Student: One arginine at the end of a helix faces both antibody chains, lying against a tyrosine and a tryptophan and pairing with a glutamate. It belongs to ribose 5-phosphate isomerase B from an unclassified Elusimicrobiota organism.

The target is: MRIALGADHGGFPAKDALARRLIRAGHAVVDFGTDSEASTDYPDYARAVGRAVARGRVDRGVLICGTGIGMSIAANKVPGVRAAVVWNDKTAALAAEHNGANVLCLGGRVHSKAAIARMVAVWLATPFGEGRHARRLRKIARMEKGGDR

The starting Fv is: VH: QVQLQQSGPGLVKPSQTLSLTCGISGDSLTNIDAEWNWLRQSPSRGLEWLGRTIYLNKWFNDYAVSMKSRITINPDTSRNQFSLQLNSVTPEDTAVYYCARFLVIPRPGGQEDVGVWGRGTLVTVSS VL: QSVLTQPPSASGTPGQRVTISCSGSSSNILNGVVNWYQQVPGKPPKLLIYYNNERESGVSDRFSGSKSGTSASLAISGLQSEDEADYYCEAWDYILKAGVFGGGTKLTVL

Predicted starting complex, target first:
Amino acid sequence: MRIALGADHGGFPAKDALARRLIRAGHAVVDFGTDSEASTDYPDYARAVGRAVARGRVDRGVLICGTGIGMSIAANKVPGVRAAVVWNDKTAALAAEHNGANVLCLGGRVHSKAAIARMVAVWLATPFGEGRHARRLRKIARMEKGGDR
Amino acid sequence: QVQLQQSGPGLVKPSQTLSLTCGISGDSLTNIDAEWNWLRQSPSRGLEWLGRTIYLNKWFNDYAVSMKSRITINPDTSRNQFSLQLNSVTPEDTAVYYCARFLVIPRPGGQEDVGVWGRGTLVTVSS
Amino acid sequence: QSVLTQPPSASGTPGQRVTISCSGSSSNILNGVVNWYQQVPGKPPKLLIYYNNERESGVSDRFSGSKSGTSASLAISGLQSEDEADYYCEAWDYILKAGVFGGGTKLTVL
């Protein structure tokens, strides 16, 4: 699978650890940074990852900041992105199965590197449920820049 | 600053392989932000996307569904160029062929051209 | 048949505002982004608008793009004779896993 990664300074160490695990698991990774703990603006990385997903360059994106919340808010401004903040294996599974999240957002200061990697693995392995969930995604997509249908 | 130089024959016989090359100056083929595309245009079909090659941690190709059985796009990092091969051509493959670079994401604070096109190469498939 | 649908022609007089529509589906425009290209006869296409509403370097602010649901729109304000060209929309299709284009719109400046 092709996966884009992004993190601010609060998520950078977890992003690097995740990248190595994903490559070892046979995924292709494009890393949009950051590459240090120097202070950065998380919306820049959310935009980069979100645009890569929305253009179909990658299959999935992962964004890591302090809590993951800011990354989710910013990424969801990119049309076509469904970014979900998750905090355990159950929410990672549901983000895939129910919500068709194409971007996962995690807290690098909230969760261990191992927990982040496990949640990403669960999300990647869980298929979208289709059916009523597909209908709901179409309603969400219609809300983007042009009204509520 | 980025320029794309197309080369290849303008006449190809039916059932043979169409081969074109796109040389790159002012950027690297391994630029992780770039997509290296082949497209074509004819009066009957309009503008068609054929495929692309992308460098991530390895090379990936995406091909139009209608072309998948006949198309190959090959990156050549040593020459900083990428090629198109289209097998088993017919007169329906007559078109102007373009290579193009698209930046998926401009770097923050960058002022770069997002889309750059080659001049085009008319390829006629005829006996 | 192009995957994205555009009107085959559009026209306007100098100084007017013209819009060109592009209709797609849930597999492309609804869940993705749209690019717009201008093509002057005898030349390759030129990128005008990317990611729905961002202008390429050197493109006049008379050109603007928008997206609503499964449709996108290119607007040209203050129409000039040099705007006479063909205009194409493009998006990624997530089912086809391919770039898809509209059939093009020939803009005539009267």

Tutor: That is the target's R55, numbering each chain sequentially, the antibody's included. Every structure and outcome we discuss is a model's prediction, not an experimental result.

Student: Suppose VH I32->W/L56->D and VL L30->V are introduced. What happens to binding?

Tutor: It would probably weaken greatly. Originally, VH I32 makes a backbone hydrogen bond to target R57, VH L56 rests on target R2 and V30, and VL L30 meets target A141. The variant cannot be placed reliably, so the cause is unclear.

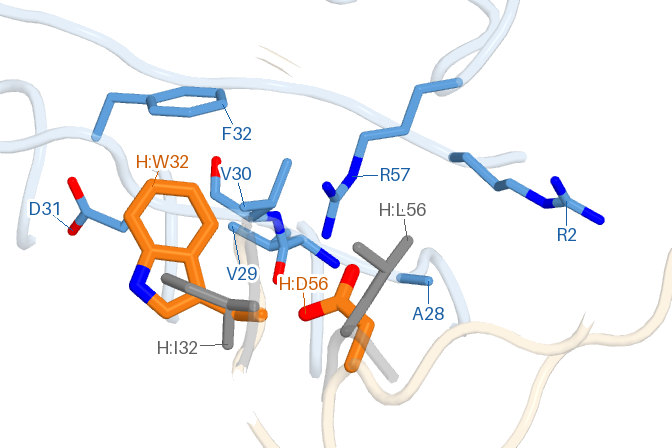
VH L56->D/I32->W overlaid on the earlier pose near target R2, V30 and R57, with old side chains gray, new ones orange and target residues blue. The close-ups each come from a single predicted structure, whose polar contacts are dashed; the text follows the consensus of the predictions, so the two can differ.

Student: I can only afford variants that improve binding. Does VH K58->R/I105->N qualify?

Tutor: It does, with a large predicted gain, and becomes the working design. VH 105 trades nonpolar contact with target F32 and A48 for a hydrogen bond to target R51. VH 58, previously out of contact, brushes target A28, and VH F102 settles against target R55. The hydrogen bond may help, but neither mutation is tested alone.

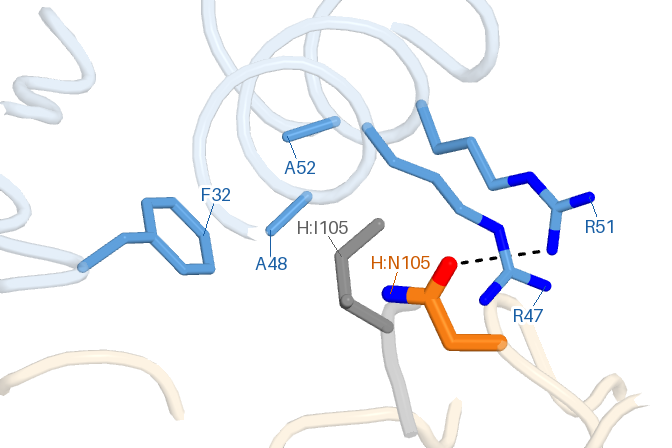
VH I105->N near target F32, A48 and R51.

Student: Would VH Y55->I with VL N31->F beat the working design?

Tutor: Most likely, yes, and both carry forward. VL 31 gives up a hydrogen bond to target R82 to lay its ring against the helix bearing L137, R138 and A141. VH I55 gains a backbone hydrogen bond to target R57, and VH N57 pairs backbones with target V29. Together these plausibly outweigh a lost salt bridge between VH E35 and target R57.

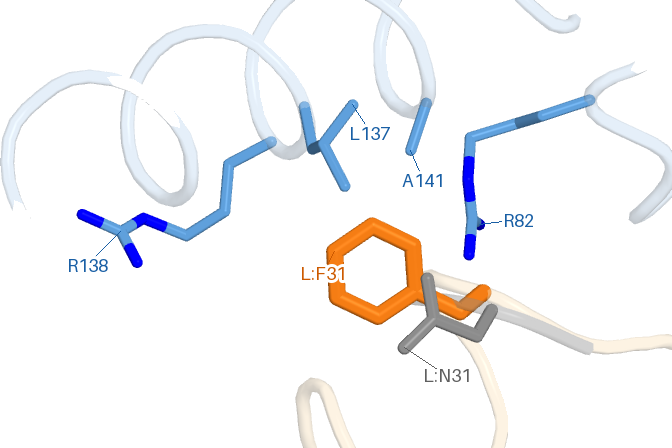
VL N31->F among target R82, L137, R138 and A141.

Student: What is your verdict on VH D33->T/N105->T?

Tutor: Neutral; predicted binding is flat, so the working design stays. VH 33 skims target F32 and R57 either way. Threonine at VH 105 keeps contact with target A48 but drops the hydrogen bonds to R47 and R51, suggesting those are dispensable.

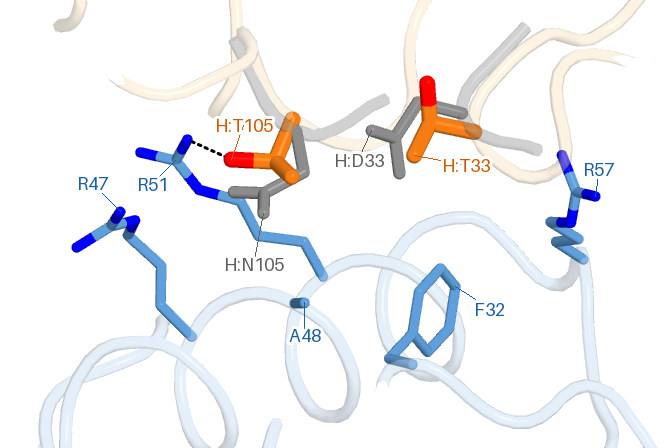
VH N105->T/D33->T near target F32, R47, A48, R51 and R57.

Student: Is VH L56->E with VL V33->L likely to hurt the interaction?

Tutor: Yes, it likely hurts badly, and no dependable pose emerges. VH L56 had covered target R2 and V30, and VL V33 target A54 and P79. Both variants with an acid at VH 56 lose their pose, perhaps because charge suits the valine surface poorly, though each carries other mutations.

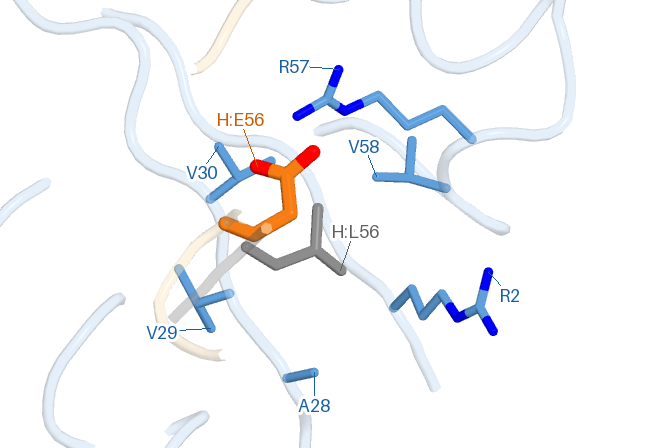
VH L56->E overlaid on the earlier pose near target R2 and V30.

Student: Would VH R52->Y/F102->H with VL E90->Q hurt how it sticks?

Tutor: Yes, it is predicted to. VH R52, despite nearby positive charges, donates hydrogen bonds to the backbone of target R55 and G56; tyrosine only grazes that region. VL 90 loses its salt bridge to target R55. VH H102 adds a hydrogen bond to that arginine, apparently too little compensation.

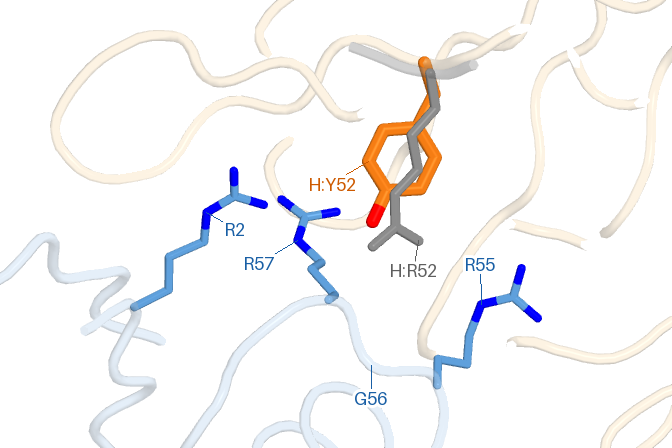
VH R52->Y near target R55, G56 and R57.

Student: Suppose we introduce VH N31->T and VL Y51->S. What follows?

Tutor: Binding would probably fall sharply. VL Y51 lies against target R51 and R55, where a ring can shelter the long arginine side chains; serine reaches neither. VH 31 loses only a faint touch on target R57, so I suspect the missing ring.

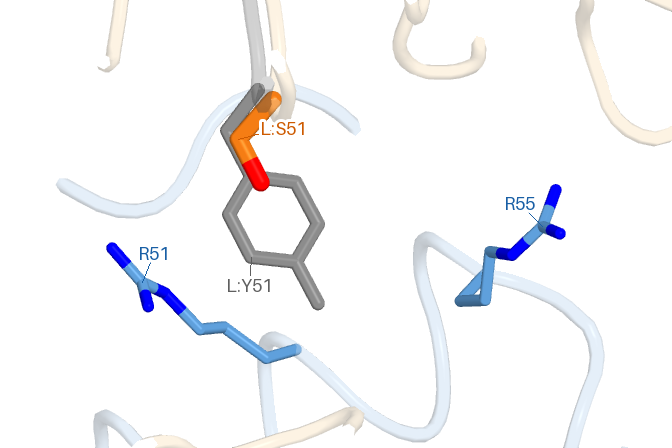
VL Y51->S beside target R51 and R55.

Student: Does VH I54->D/P108->Y earn a place in my budget?

Tutor: No; predicted binding drops steeply. VH 54 stays against target R57 and adds a salt bridge, while VH 108 stays against target R47. But the backbone hydrogen bonds from VH I55 to target R57 and VH N57 to target V29 disappear. CDR-H2's fit may matter more than an extra charge pair.

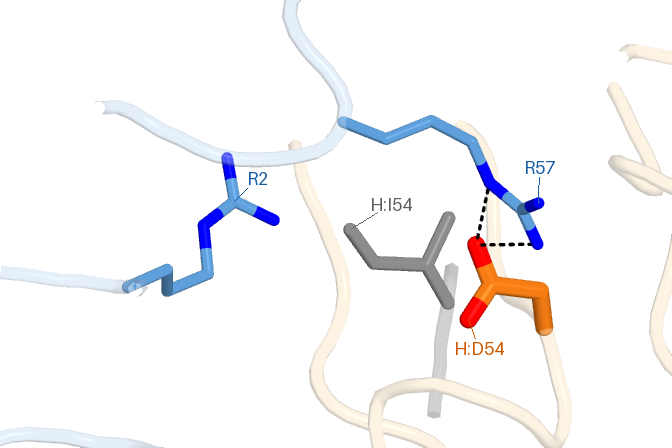
VH I54->D near target R2 and R57.

Student: If VH F60->G with VL F31->E were built, would it come out ahead?

Tutor: Probably not; they would be even. Glycine at VH 60 leaves target A28 and hardly meets R2. VL E31 abandons the target's L137 helix, just skimming G80 and R82. New contacts from VH I54 to target R2, and VH L56 to target A28 and V29, may compensate. Neither ring appears essential.

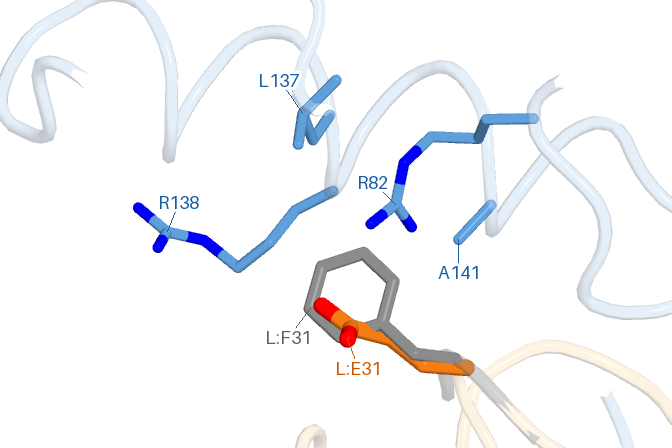
VL F31->E near target R82, L137, R138 and A141.

Student: How do you judge VH I55->F/N105->Y?

Tutor: Strongly unfavourable, by prediction. VH 55 loses its backbone hydrogen bond to target R57, and VH N57 its pairing with target V29. VH Y105 leans on target R51 without the asparagine's hydrogen bonds. Either ring could be too bulky.

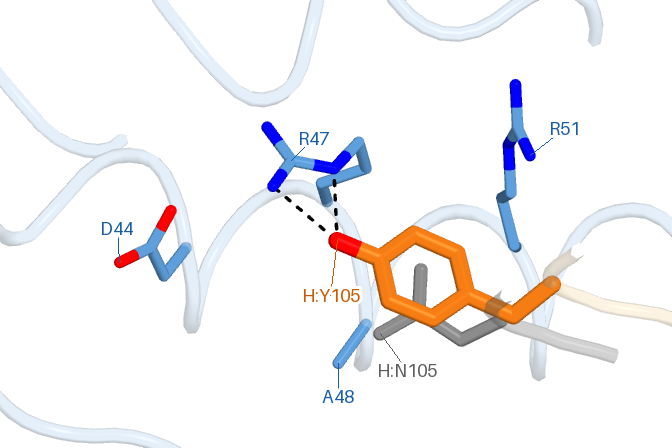
VH N105->Y near target R47, A48 and R51.

Student: Could you tell me whether VH L56->F/F102->V/N105->Y harms the interaction?

Tutor: Yes, it likely does. VH F56 reaches beyond leucine's partners to target A28, V29, R57 and V58, but VH I55's backbone bond goes. VH 102 loses target R55, and VH Y105 sits on target F32 and A48 without hydrogen bonding. Wider contact need not mean better fit.

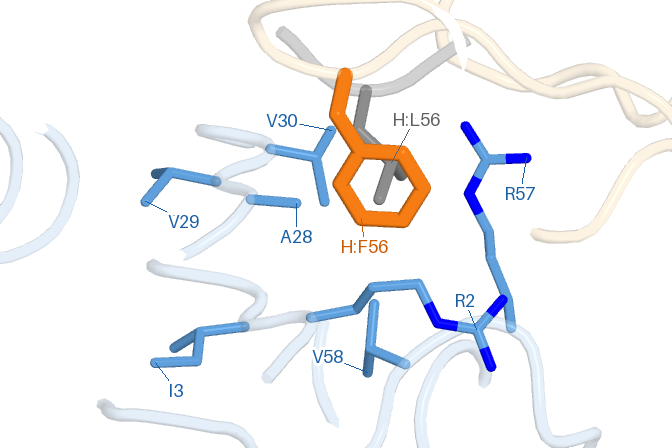
VH L56->F among target R2, A28, V29, V30, R57 and V58.

Student: Would VL E90->P/Y94->K loosen its hold?

Tutor: No, likely no real effect, and the working design stands. VL 90 loses its salt bridge to target R55, and VL 94 its hydrogen bonds to the backbone of target V53 and A54. A new salt bridge from VL R55 to target D148 may offset this. So losing VL E90 need not explain the earlier decline with glutamine.

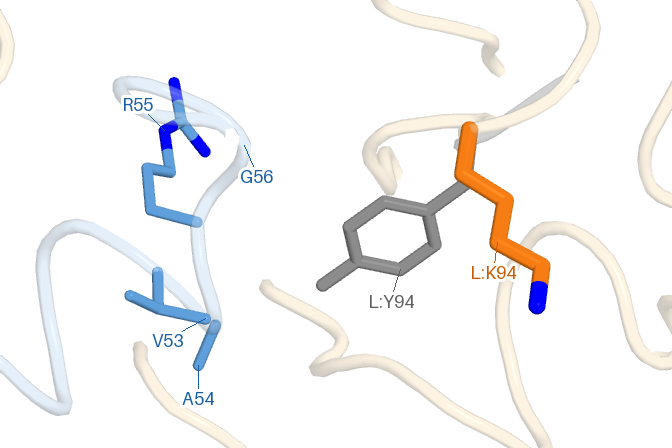
VL Y94->K near target V53, A54 and R55.

Student: Suppose VH L56->Y joins VL F31->L/Y51->I. What happens?

Tutor: Binding would probably weaken a great deal. VH Y56 gains a hydrogen bond to target R57's backbone, but VL L31 withdraws from target L137 and R138, and VL I51 keeps target R51 while losing R55. That again points to VL Y51's ring, without isolating it.

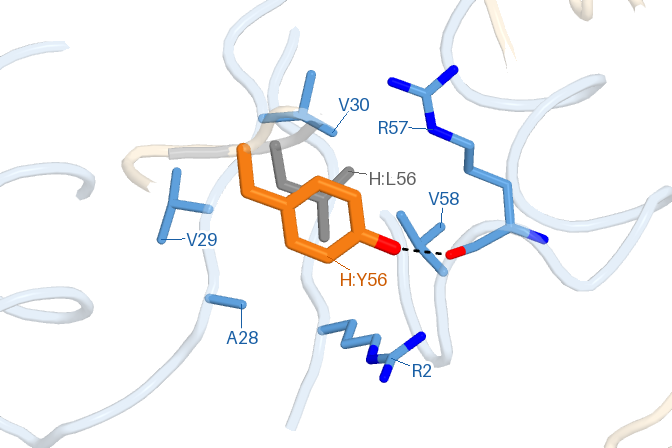
VH L56->Y near target R2, V30 and R57.

Student: Is VH R52->F with VL N52->V worth paying for?

Tutor: No; expected binding goes far down. Phenylalanine at VH 52 cannot donate arginine's hydrogen bonds to target R55 and G56, and VH N105 loses target R51. VL 52 remains marginal near target P79. Both aromatic replacements at VH 52 suggest those backbone bonds outweigh the charge repulsion.

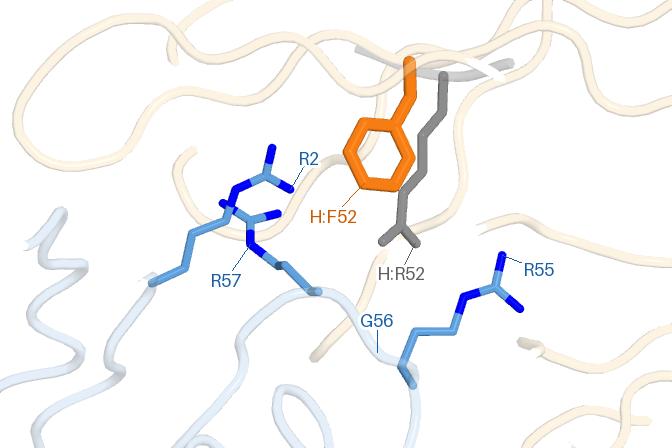
VH R52->F near target R2, R55 and G56.

Student: Would VH F60->V/N105->P/G115->A outperform the working design?

Tutor: Most likely, yes, and all three are kept. VH P105 exchanges hydrogen bonds for a fit against target F32, A48 and R51, and may stiffen CDR-H3. VH V60 retains target R2 and leaves A28, which VH L56 now covers. VH 115 is out of contact before and after. The credit cannot be divided.

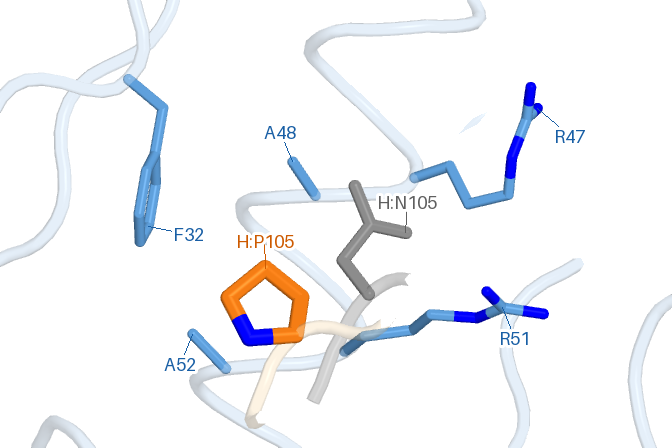
VH N105->P near target F32, A48 and R51.

Student: Which design is best overall?

Tutor: That one, predicted to bind far better than the start, with a confident interface. It carries VH Y55->I/K58->R/F60->V/I105->P/G115->A and VL N31->F.

Its sequence is: VH: QVQLQQSGPGLVKPSQTLSLTCGISGDSLTNIDAEWNWLRQSPSRGLEWLGRTIILNRWVNDYAVSMKSRITINPDTSRNQFSLQLNSVTPEDTAVYYCARFLVPPRPGGQEDVAVWGRGTLVTVSS VL: QSVLTQPPSASGTPGQRVTISCSGSSSNILFGVVNWYQQVPGKPPKLLIYYNNERESGVSDRFSGSKSGTSASLAISGLQSEDEADYYCEAWDYILKAGVFGGGTKLTVL

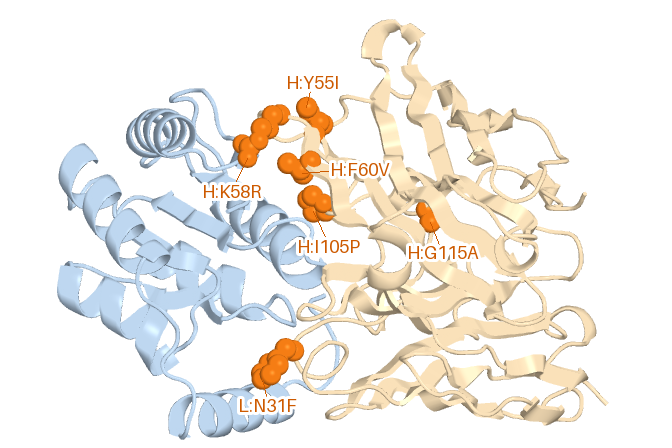
The final complex, target pale blue and binder pale orange, with side chains that differ from the start as orange spheres.

Student: So what does this target want?

Tutor: The predictions favor covering its arginines, with VL Y51 against R51 and R55, and VL W92 against R55. They favor VH R52 bonding to target G56's backbone, and aliphatic residues at VH 54 to 56, with CDR-H2 making backbone bonds to target R57 and V29. A compact residue suits VH 105, beside target A48. Phenylalanine at VL 31 fits the target's L137 helix but seems optional. Salt bridges persist from VH D62, VL E54 and VL K67 to target R2, R51 and E144 respectively, though none is varied.

Since mutations always come in groups, the warnings are inferences: avoid acids at VH 54 or 56, rings at VH 52, 55, 56 or 105, and removing the ring at VL 51.